How does a small protein cover exposed leucine and isoleucine side chains while also accommodating the charged and polar groups around them? That is the problem posed by this site on a capsular polysaccharide synthesis protein from Acinetobacter.

The target sequence, possibly one domain of the protein: MLKKIRRSISALKYYLTYDKNIDTPIFNAEDGLCFLDICKDSLRMNKNVPKVVWMYWDHGNIPVYIQKIIQKFKKLNPEYNIKILSAGTLSEYLPNLKFSASDLNLANKSDIIRLELLYNYGGIWVDCTTIFYEDLSWLNSLIEKNKYDCIGYYREVSTIDYEFPVIESWFLCAPPKNRFIKEWLDILSPLKDMGSEQYFLMIASRSDFNIIKQEITTPEYLLVYLAEQIAMRNIKNNNFYLRKCESTAFLYQEYFEWDSIKMTTLLTQLNKPSDMPPLIKLTNYDRVYLDHLINLNLVRKNSIFYELLNQ

The starting minibinder, 68 residues long: MTREELLEKAKKYIAERHPFDPDADYQYAEDDGFSFFFFFDGDNVYIVVFDGDDIVLFIPVPRKNVVL

This is the structural model for those sequences.
């Protein structure tokens, strides 16, 4: 009798049984590059956004495919200074940041680290689990206007009130010392000491909680999004440029109705689509088998991941 | 046991159960503390998984179902 069943055995079983006949969507820039351009103060002159990209990997060795994702991003954007931080190097930039709560997961910590870096230094936060196919030239054009408080992506399916779009946290561009980022950080910061459960109960006790959460699916796990929605209502006249995530970063996940097995099959077993979206943001569920399939040499030639690993 | 000793144990295990070419090509991988052998013998692939020295999984599959 096996005393332990590991993800490697599950990945092997997936490989032997996956559905080879999955349809994939076609990306079309005319339909897919939807955006909101919210300009409440046309005279705004923000500080310059430095050409710095912040990435974070908390501890341990960075998986090979993540290293390849970062390498691909660097090749696309050679003018950007890419800073990859860890728990061990974080104090070089955020020497006073401390977490005293015991129930904070890595995502909670990253949410706070992200806002601290963007407030103190500005630039661009990018989750290192984001595979890019487009460079940042579109972003450079917007940055040069110096009017936006935040540039990134929004989640349309979570947004009821477009005055307060639900901004995605995995790609955020902001000038240093930005008032919206500061308010967002101040609202989120108690999480460091309260912990995730107590922080959620505090937010959920608000009389306007149902207005704030809009259609955010799992608000108890998406505390950073609750904090942004409060910040956005407290700080008026924000200027935002936000691309729609469902037709870009999450094109495949939305098409597959968030079936991570179909996502795994697309990434590792199907020929790479000819018309790629500008980026793919991988979730934790999308990544469960990836290391194991790579280690077992079960990534099919000409797949997205085959190309990524062999660049 | 060494990788070579595991290899010979895997070949013997397969041969006791199936007609098997002991010189069949194979691939080896380690993951999650397991050792994996994939033997390519004609139209079949024999998958043998070790936990340490012990075989904990054995899967014969048609070769058409495995692309390595």
């Amino acid at each position: 009798m096996l005393k332990k069943i590991r993800r490697s055995i599950s990945a092997l079983k997936y490989y032997l049984t996956y559905d080879k006949n999955i349809d994939t969507p076609i990306f079309n820039a005319e339909d897919g590059l939807c955006f909101l351009d919210i300009c409440k103060d046309s005279l705004r002159m923000n500080k310059n956004v430095p050409k710095v990209v912040w990435m974070y990997w908390d501890h341990g060795n960075i998986p090979v495919y993540i290293q390849k994702i970062i390498q691909k991003f660097k090749k696309l954007n050679p003018e950007y200074n890419i800073k990859i931080l860890s728990a061990g190097t974080l104090s070089e930039y955020l020497p006073n940041l401390k977490f005293s709560a015991s129930d904070l997961n890595l995502a909670n910590k990253s949410d706070i680290i992200r806002l601290e870096l963007l407030y103190n230094y500005g630039g661009i936060w990018v989750d290192c689990t984001t595979i890019f196919y487009e460079d940042l030239s579109w972003l450079n054009s917007l940055i040069e206007k110096n009017k936006y408080d935040c540039i990134g992506y929004y989640r349309e399916v979570s947004t009821i009130d477009y005055e307060f779009p639900v901004i995605e946290s995995w790609f955020l561009c902001a000038p240093p010392k930005n008032r919206f980022i500061k308010e967002w950080l101040d609202i989120l910061s108690p999480l460091k000491d309260m912990g995730s459960e107590q922080y959620f109960l505090m937010i959920a006790s608000r009389s306007d909680f149902n207005i704030i959460k809009q259609e955010i699916t799992t608000p108890e796990y998406l505390l950073v999004y609750l904090a942004e929605q409060i910040a956005m209502r407290n700080i008026k006249n924000n200027n935002f440029y936000l691309r729609k995530c469902e037709s870009t970063a999450f094109l495949y996940q939305e098409y597959f109705e968030w079936d991570s097995i179909k996502m795994t099959t697309l990434l590792t077993q199907l020929n790479k689509p000819s018309d790629m979206p500008p980026l793919i943001k991988l979730t934790n569920y999308d990544r469960v088998y990836l290391d194991h399939l790579i280690n077992l040499n079960l990534v099919r030639k000409n797949s997205i991941f085959y190309e990524l690993l062999n660049q | 046991m060494t990788r070579e000793e595991l290899l010979e144990k895997a070949k013997k295990y397969i041969a006791e159960r199936h007609p098997f070419d002991p010189d069949a090509d194979y691939q080896y991988a380690e993951d999650d503390g397991f050792s994996f052998f994939f033997f390519f013998d004609g139209d079949n692939v024999y998958i043998v998984v070790f936990d340490g020295d012990d075989i904990v999984l054995f899967i014969p599959v048609p070769r058409k179902n495995v692309v390595l």

Nothing here is measured in a lab; every structure and effect is a computed prediction.

At the start, the binder's strands lay F34, F36, F38, I47, L57 and I59 across target I9, L12, L16 and L296. Binder D31 and D32 make hydrogen bonds beside this patch, and the tail reaches target Y15, L298 and R300. Each step alters the running best, and its swaps carry forward only if they improve on it.

## Step 1: I59V+V67S

Is I59V+V67S harmful or helpful? Very harmful, the prediction suggests. Binder I59 originally rests on target L16, while binder V67 touches target R300 and makes a backbone hydrogen bond to Y15. Both swaps remove nonpolar surface, which may explain the loss, but the variant cannot be placed reliably and neither swap is tested alone.

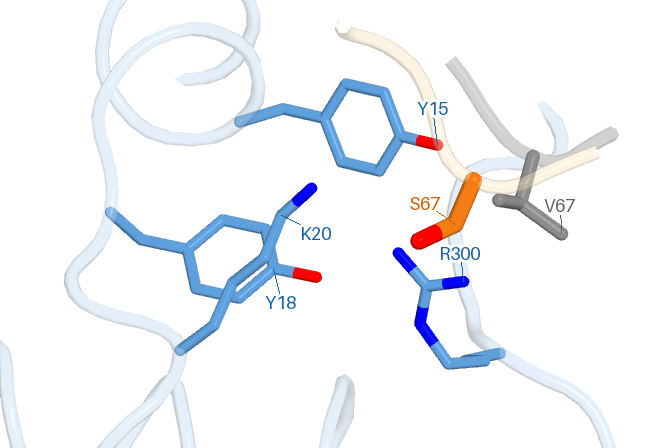
V67S laid onto the earlier pose, with the old side chain gray, the new one orange, and target Y15, Y18, K20 and R300 blue. Dashes in these pictures mark polar contacts in a single prediction; the text goes by what most predictions agree on, which may be fewer bonds.

## Step 2: D51W

Is binding impaired by D51W? No, predicted binding is about the same. Neither aspartate nor tryptophan at this third-strand position keeps a steady hold on the target, so the large ring seems to find nothing useful to cover.

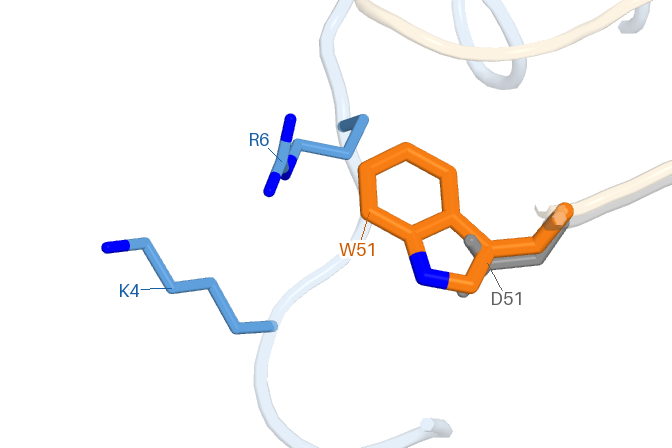
D51W with target K4 and R6.

## Step 3: D32L

Does D32L make the binder less sticky? Yes, it is predicted to be far less sticky. Binder D32, in a loop, hydrogen-bonds to the target backbone at R7 and S8 and to the S8 side chain. Leucine's side chain cannot make these bonds, which probably explains the drop. Its new contact with target H292 and backbone bond to K4 do not appear to compensate.

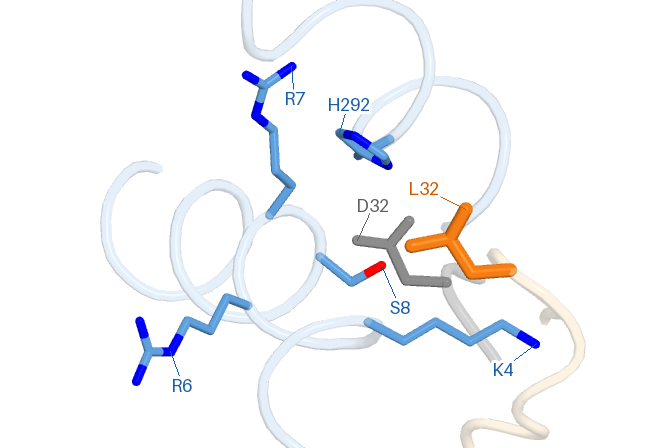
D32L with target K4, R6, R7, S8 and H292.

## Step 4: R3Q

Does R3Q hurt or help? Neither, by the prediction. This position in the binder's first helix has no lasting target contact before or after, so its charge seems to matter little.

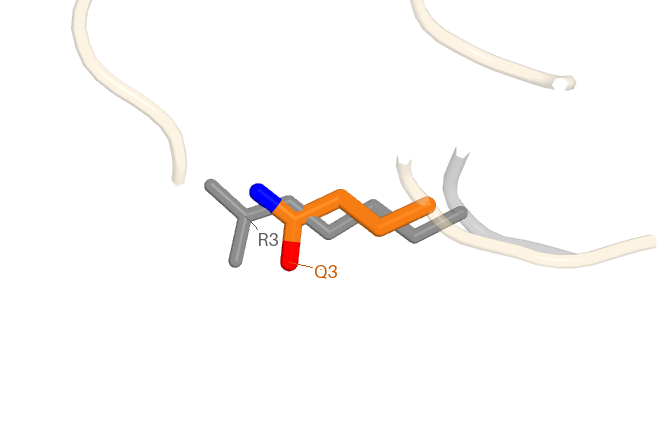
R3Q, with no target residue near enough to draw.

## Step 5: D32K+N65D

Does D32K+N65D impair binding? Yes, predicted binding falls sharply, and no reliable pose emerges. Binder N65 only grazes target Y15 and K20, so suspicion falls on D32K, which trades a hydrogen-bond acceptor for a positive charge beside target R6. The pairing leaves that unproven.

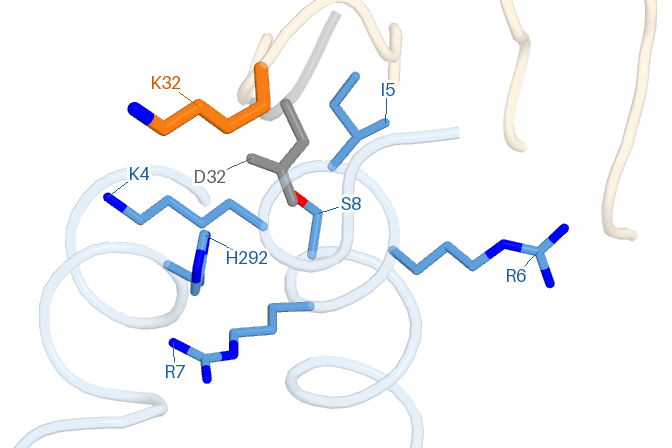
D32K with target R6, R7, S8 and H292.

## Step 6: F34E+V67M

With F34E+V67M, is the binder less sticky? No, it is modelled as about equally sticky. On the second strand, binder E34 still touches target R6 and I9, adding a salt bridge to R6 and a hydrogen bond to S8. Binder M67 keeps the backbone bond to target Y15 but leaves R300, and binder F36 and L57 lose target I9. Gains and losses may cancel.

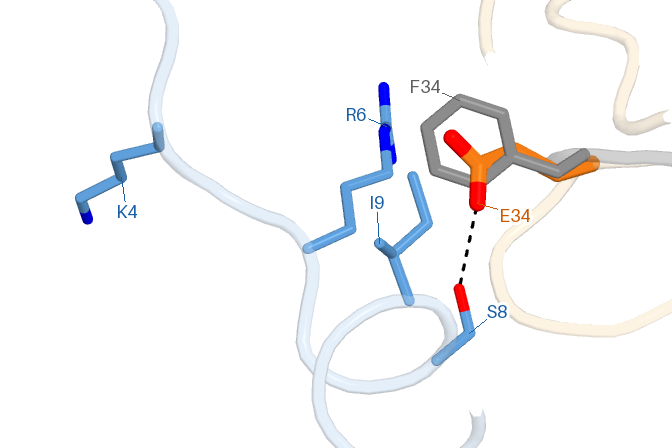
F34E with target K4, R6, S8 and I9.

## Step 7: F34L

Is F34L harmful or helpful? Helpful, according to the prediction, and this variant becomes the running best. Leucine keeps the contacts with target R6 and I9. Target R6 also gains a backbone hydrogen bond with binder D32 and a salt bridge with binder D51, though binder F36 and L57 lose target I9. The smaller side chain may let R6 settle closer to those aspartates.

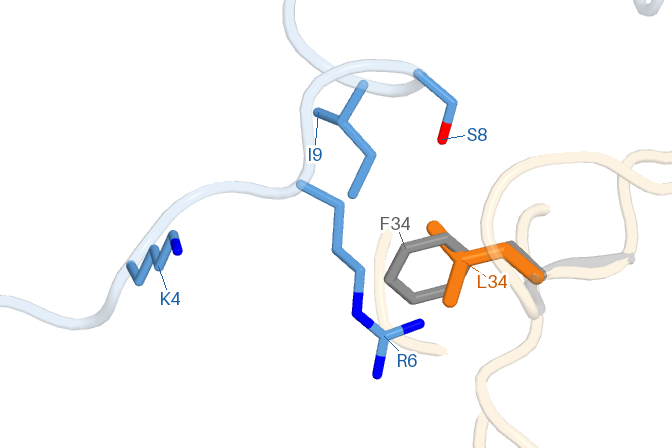
F34L with target K4, R6, S8 and I9.

## Step 8: A29V+D31G

Is binding impaired by A29V+D31G? Yes, severely in the prediction. Before these first-strand swaps, binder A29 meets target L296, and binder D31 hydrogen-bonds to target H292 and N295. Afterward the binder sits differently, with its V29 against target I9. Lost hydrogen bonds, added bulk at position 29, or both could disfavor the earlier pose.

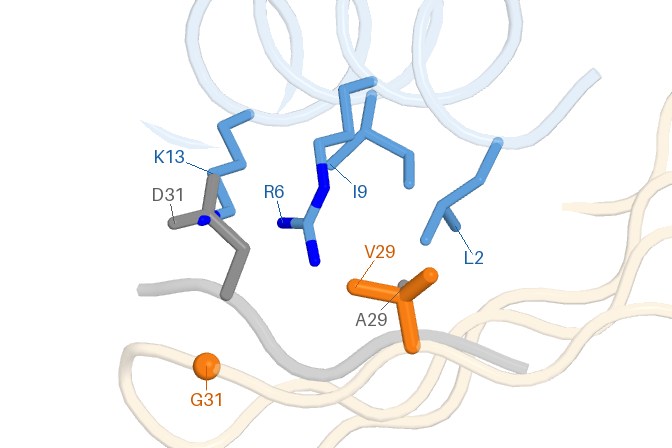
A29V+D31G with target L2, R6, I9 and K13, the earlier binder laid onto the variant's pose.

## Step 9: F36I

Does F36I leave the binder less sticky? Yes, much less, as modelled. From the second strand, binder F36 spans target S8, L12 and L296, whereas isoleucine reaches only L296. Being hydrophobic seems insufficient here, and the ring's breadth probably lets it bridge two target helices.

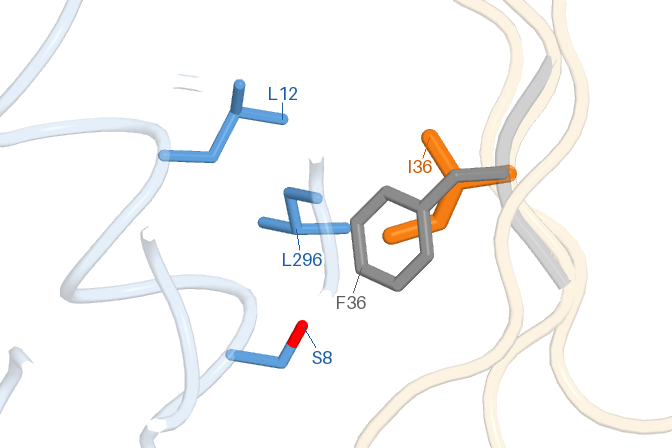
F36I with target S8, L12 and L296.

## Step 10: G33E+I47L

Does G33E+I47L hurt or help? It hurts predicted binding greatly. Binder G33 only brushes target R6, while binder I47, on the third strand, lies against target L12 and L16. The loop may need glycine's flexibility, or the strand isoleucine's shape; without a dependable pose, the contacts cannot say.

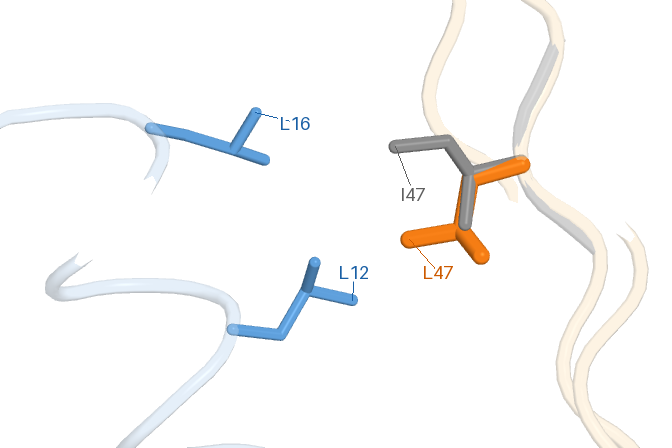
I47L laid onto the earlier pose, with target L12 and L16.

## Step 11: A29G+V49L

Does A29G+V49L impair binding? Yes, the computed loss is large. Without its methyl group, binder position 29 only skims target L296. On the third strand, binder L49 reaches target I9, but binder I59 loses target L16. Glycine may loosen the strand, or leucine may shift the sheet. New contacts elsewhere do not rescue the pair.

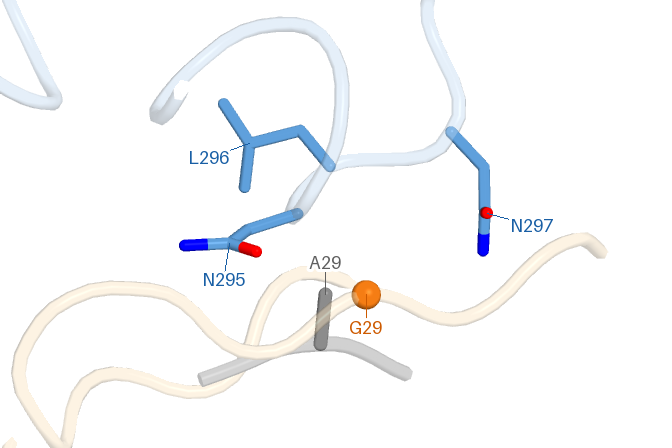
A29G with target N295, L296 and N297.

## Step 12: D32E+F38A

With D32E+F38A, does the binder become less sticky? Yes, it is expected to be far less sticky. The pose changes: binder E32 has no steady partner, and binder A38 touches target I5, whereas the ring covered L12 and L298. Glutamate may be too long despite keeping the charge, but losing the ring is also a plausible cause.

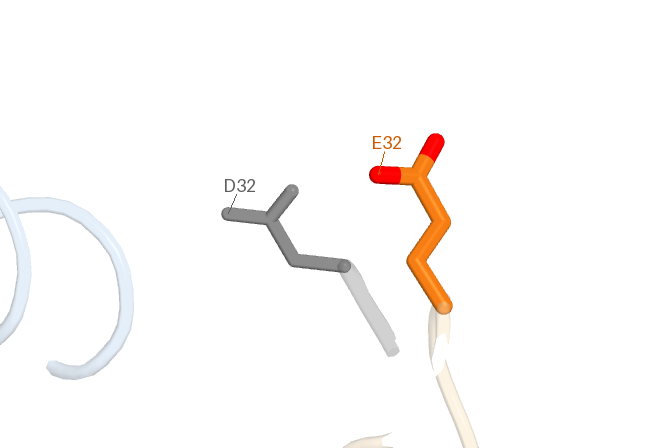
D32E, the earlier binder laid onto the variant's pose, with no target residue near enough to draw.

## Step 13: I47Q+L68Y

Is I47Q+L68Y harmful or helpful? Very harmful, the prediction indicates. The binder shifts, its Q47 scarcely reaching target L12 and L296, and its terminal Y68 meeting target K4. A polar amide probably suits target L12 and L16 less well than isoleucine does, though the tail swap may contribute.

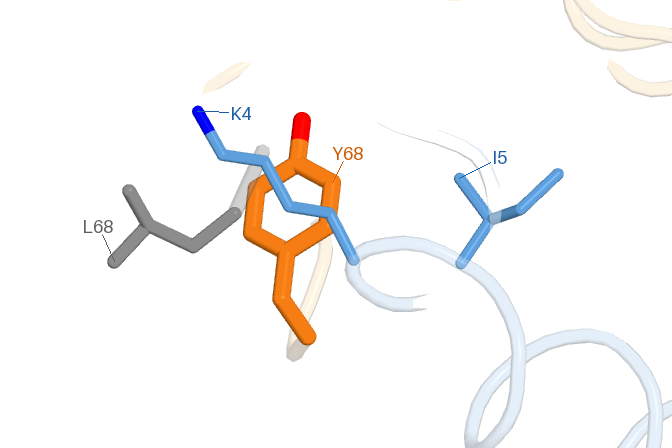
L68Y with target K4 and I5, the earlier binder laid onto the variant's pose.

## Step 14: Q27R+V67P

Is binding impaired by Q27R+V67P? Not at all; predicted binding is enhanced, and both swaps join F34L in the running best. On the first strand, binder Q27 hardly reaches target N297, but the longer arginine lies against it and hydrogen-bonds to the backbone of L296 and N297. Binder P67 firms up faint contacts with target Y15 and R300 and adds a backbone bond to R300, perhaps by stiffening the tail. Either swap, or both, could supply the gain.

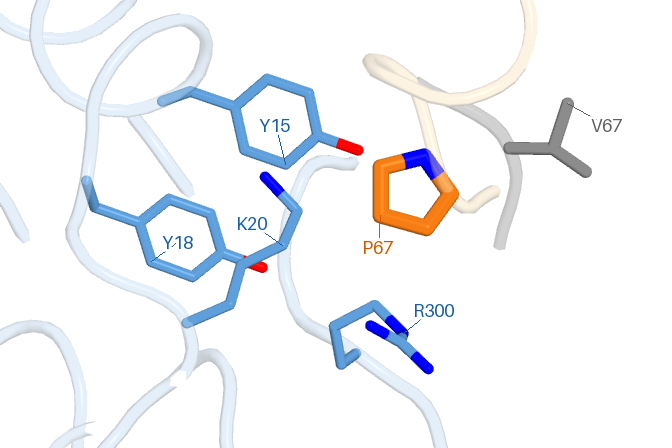
V67P with target Y15, Y18, K20 and R300.

## Step 15: D31L

Does D31L make the binder less sticky? Yes, far less in the prediction, with no trustworthy pose. Binder D31 touches target S8, H292, N295 and L296, hydrogen-bonding to H292 and N295. Leucine is similarly branched but nonpolar, which suggests that this spot needs those bonds.

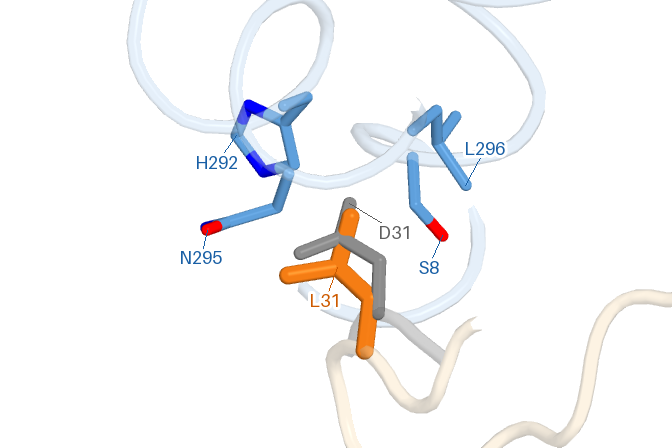
D31L with target S8, H292, N295 and L296.

## Step 16: P19D+D31S

Does P19D+D31S hurt or help? It is predicted to hurt badly. Binder S31 retains only the contact with target L296, and seems too short to reach H292 and N295. Binder loop position 19 has no steady target contact either way, although replacing its proline could affect the fold.

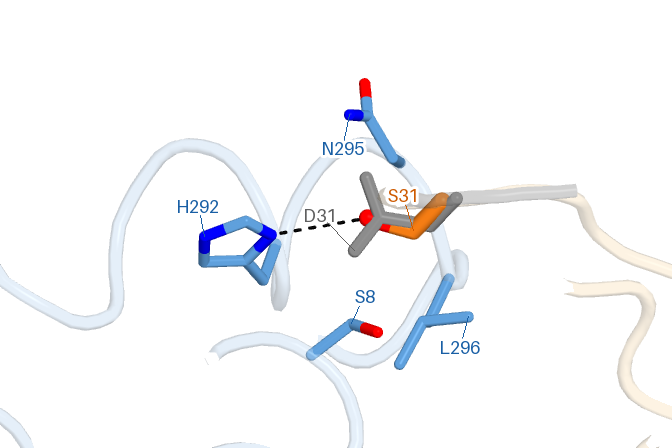
D31S with target S8, H292, N295 and L296.

## What the target wants

The overall best carries Q27R+F34L+V67P and is predicted to bind far better than the start, with a confidently modelled interface.

Its sequence: MTREELLEKAKKYIAERHPFDPDADYRYAEDDGLSFFFFFDGDNVYIVVFDGDDIVLFIPVPRKNVPL

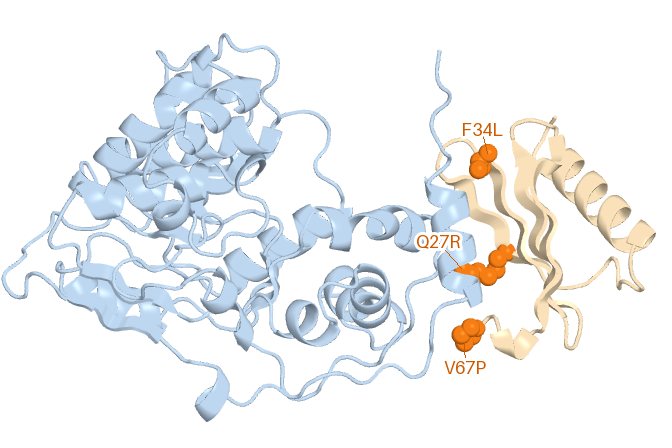
The final complex, target pale blue and binder pale orange, with the side chains of Q27R, F34L and V67P as orange spheres.

The predictions favor a hydrophobic sheet face with precisely placed polar groups beside it. Single swaps give the clearest evidence for binder D31, bonding to target H292 and N295; binder D32, bonding to the target backbone at R7 and S8; and a broad ring at binder position 36. At binder position 34, leucine is favored over phenylalanine.

Paired swaps suggest, less firmly, keeping binder A29 against target L296 and nonpolar F38, I47 and I59 over the target's leucines. They also favor binder R27 reaching the target backbone, together with binder P67 against target Y15 and R300.

The predictions argue against replacing binder D31 or D32, shrinking the central rings, or putting a polar group over target L12 and L16. Swaps at positions without steady target contact, when tried alone, change little.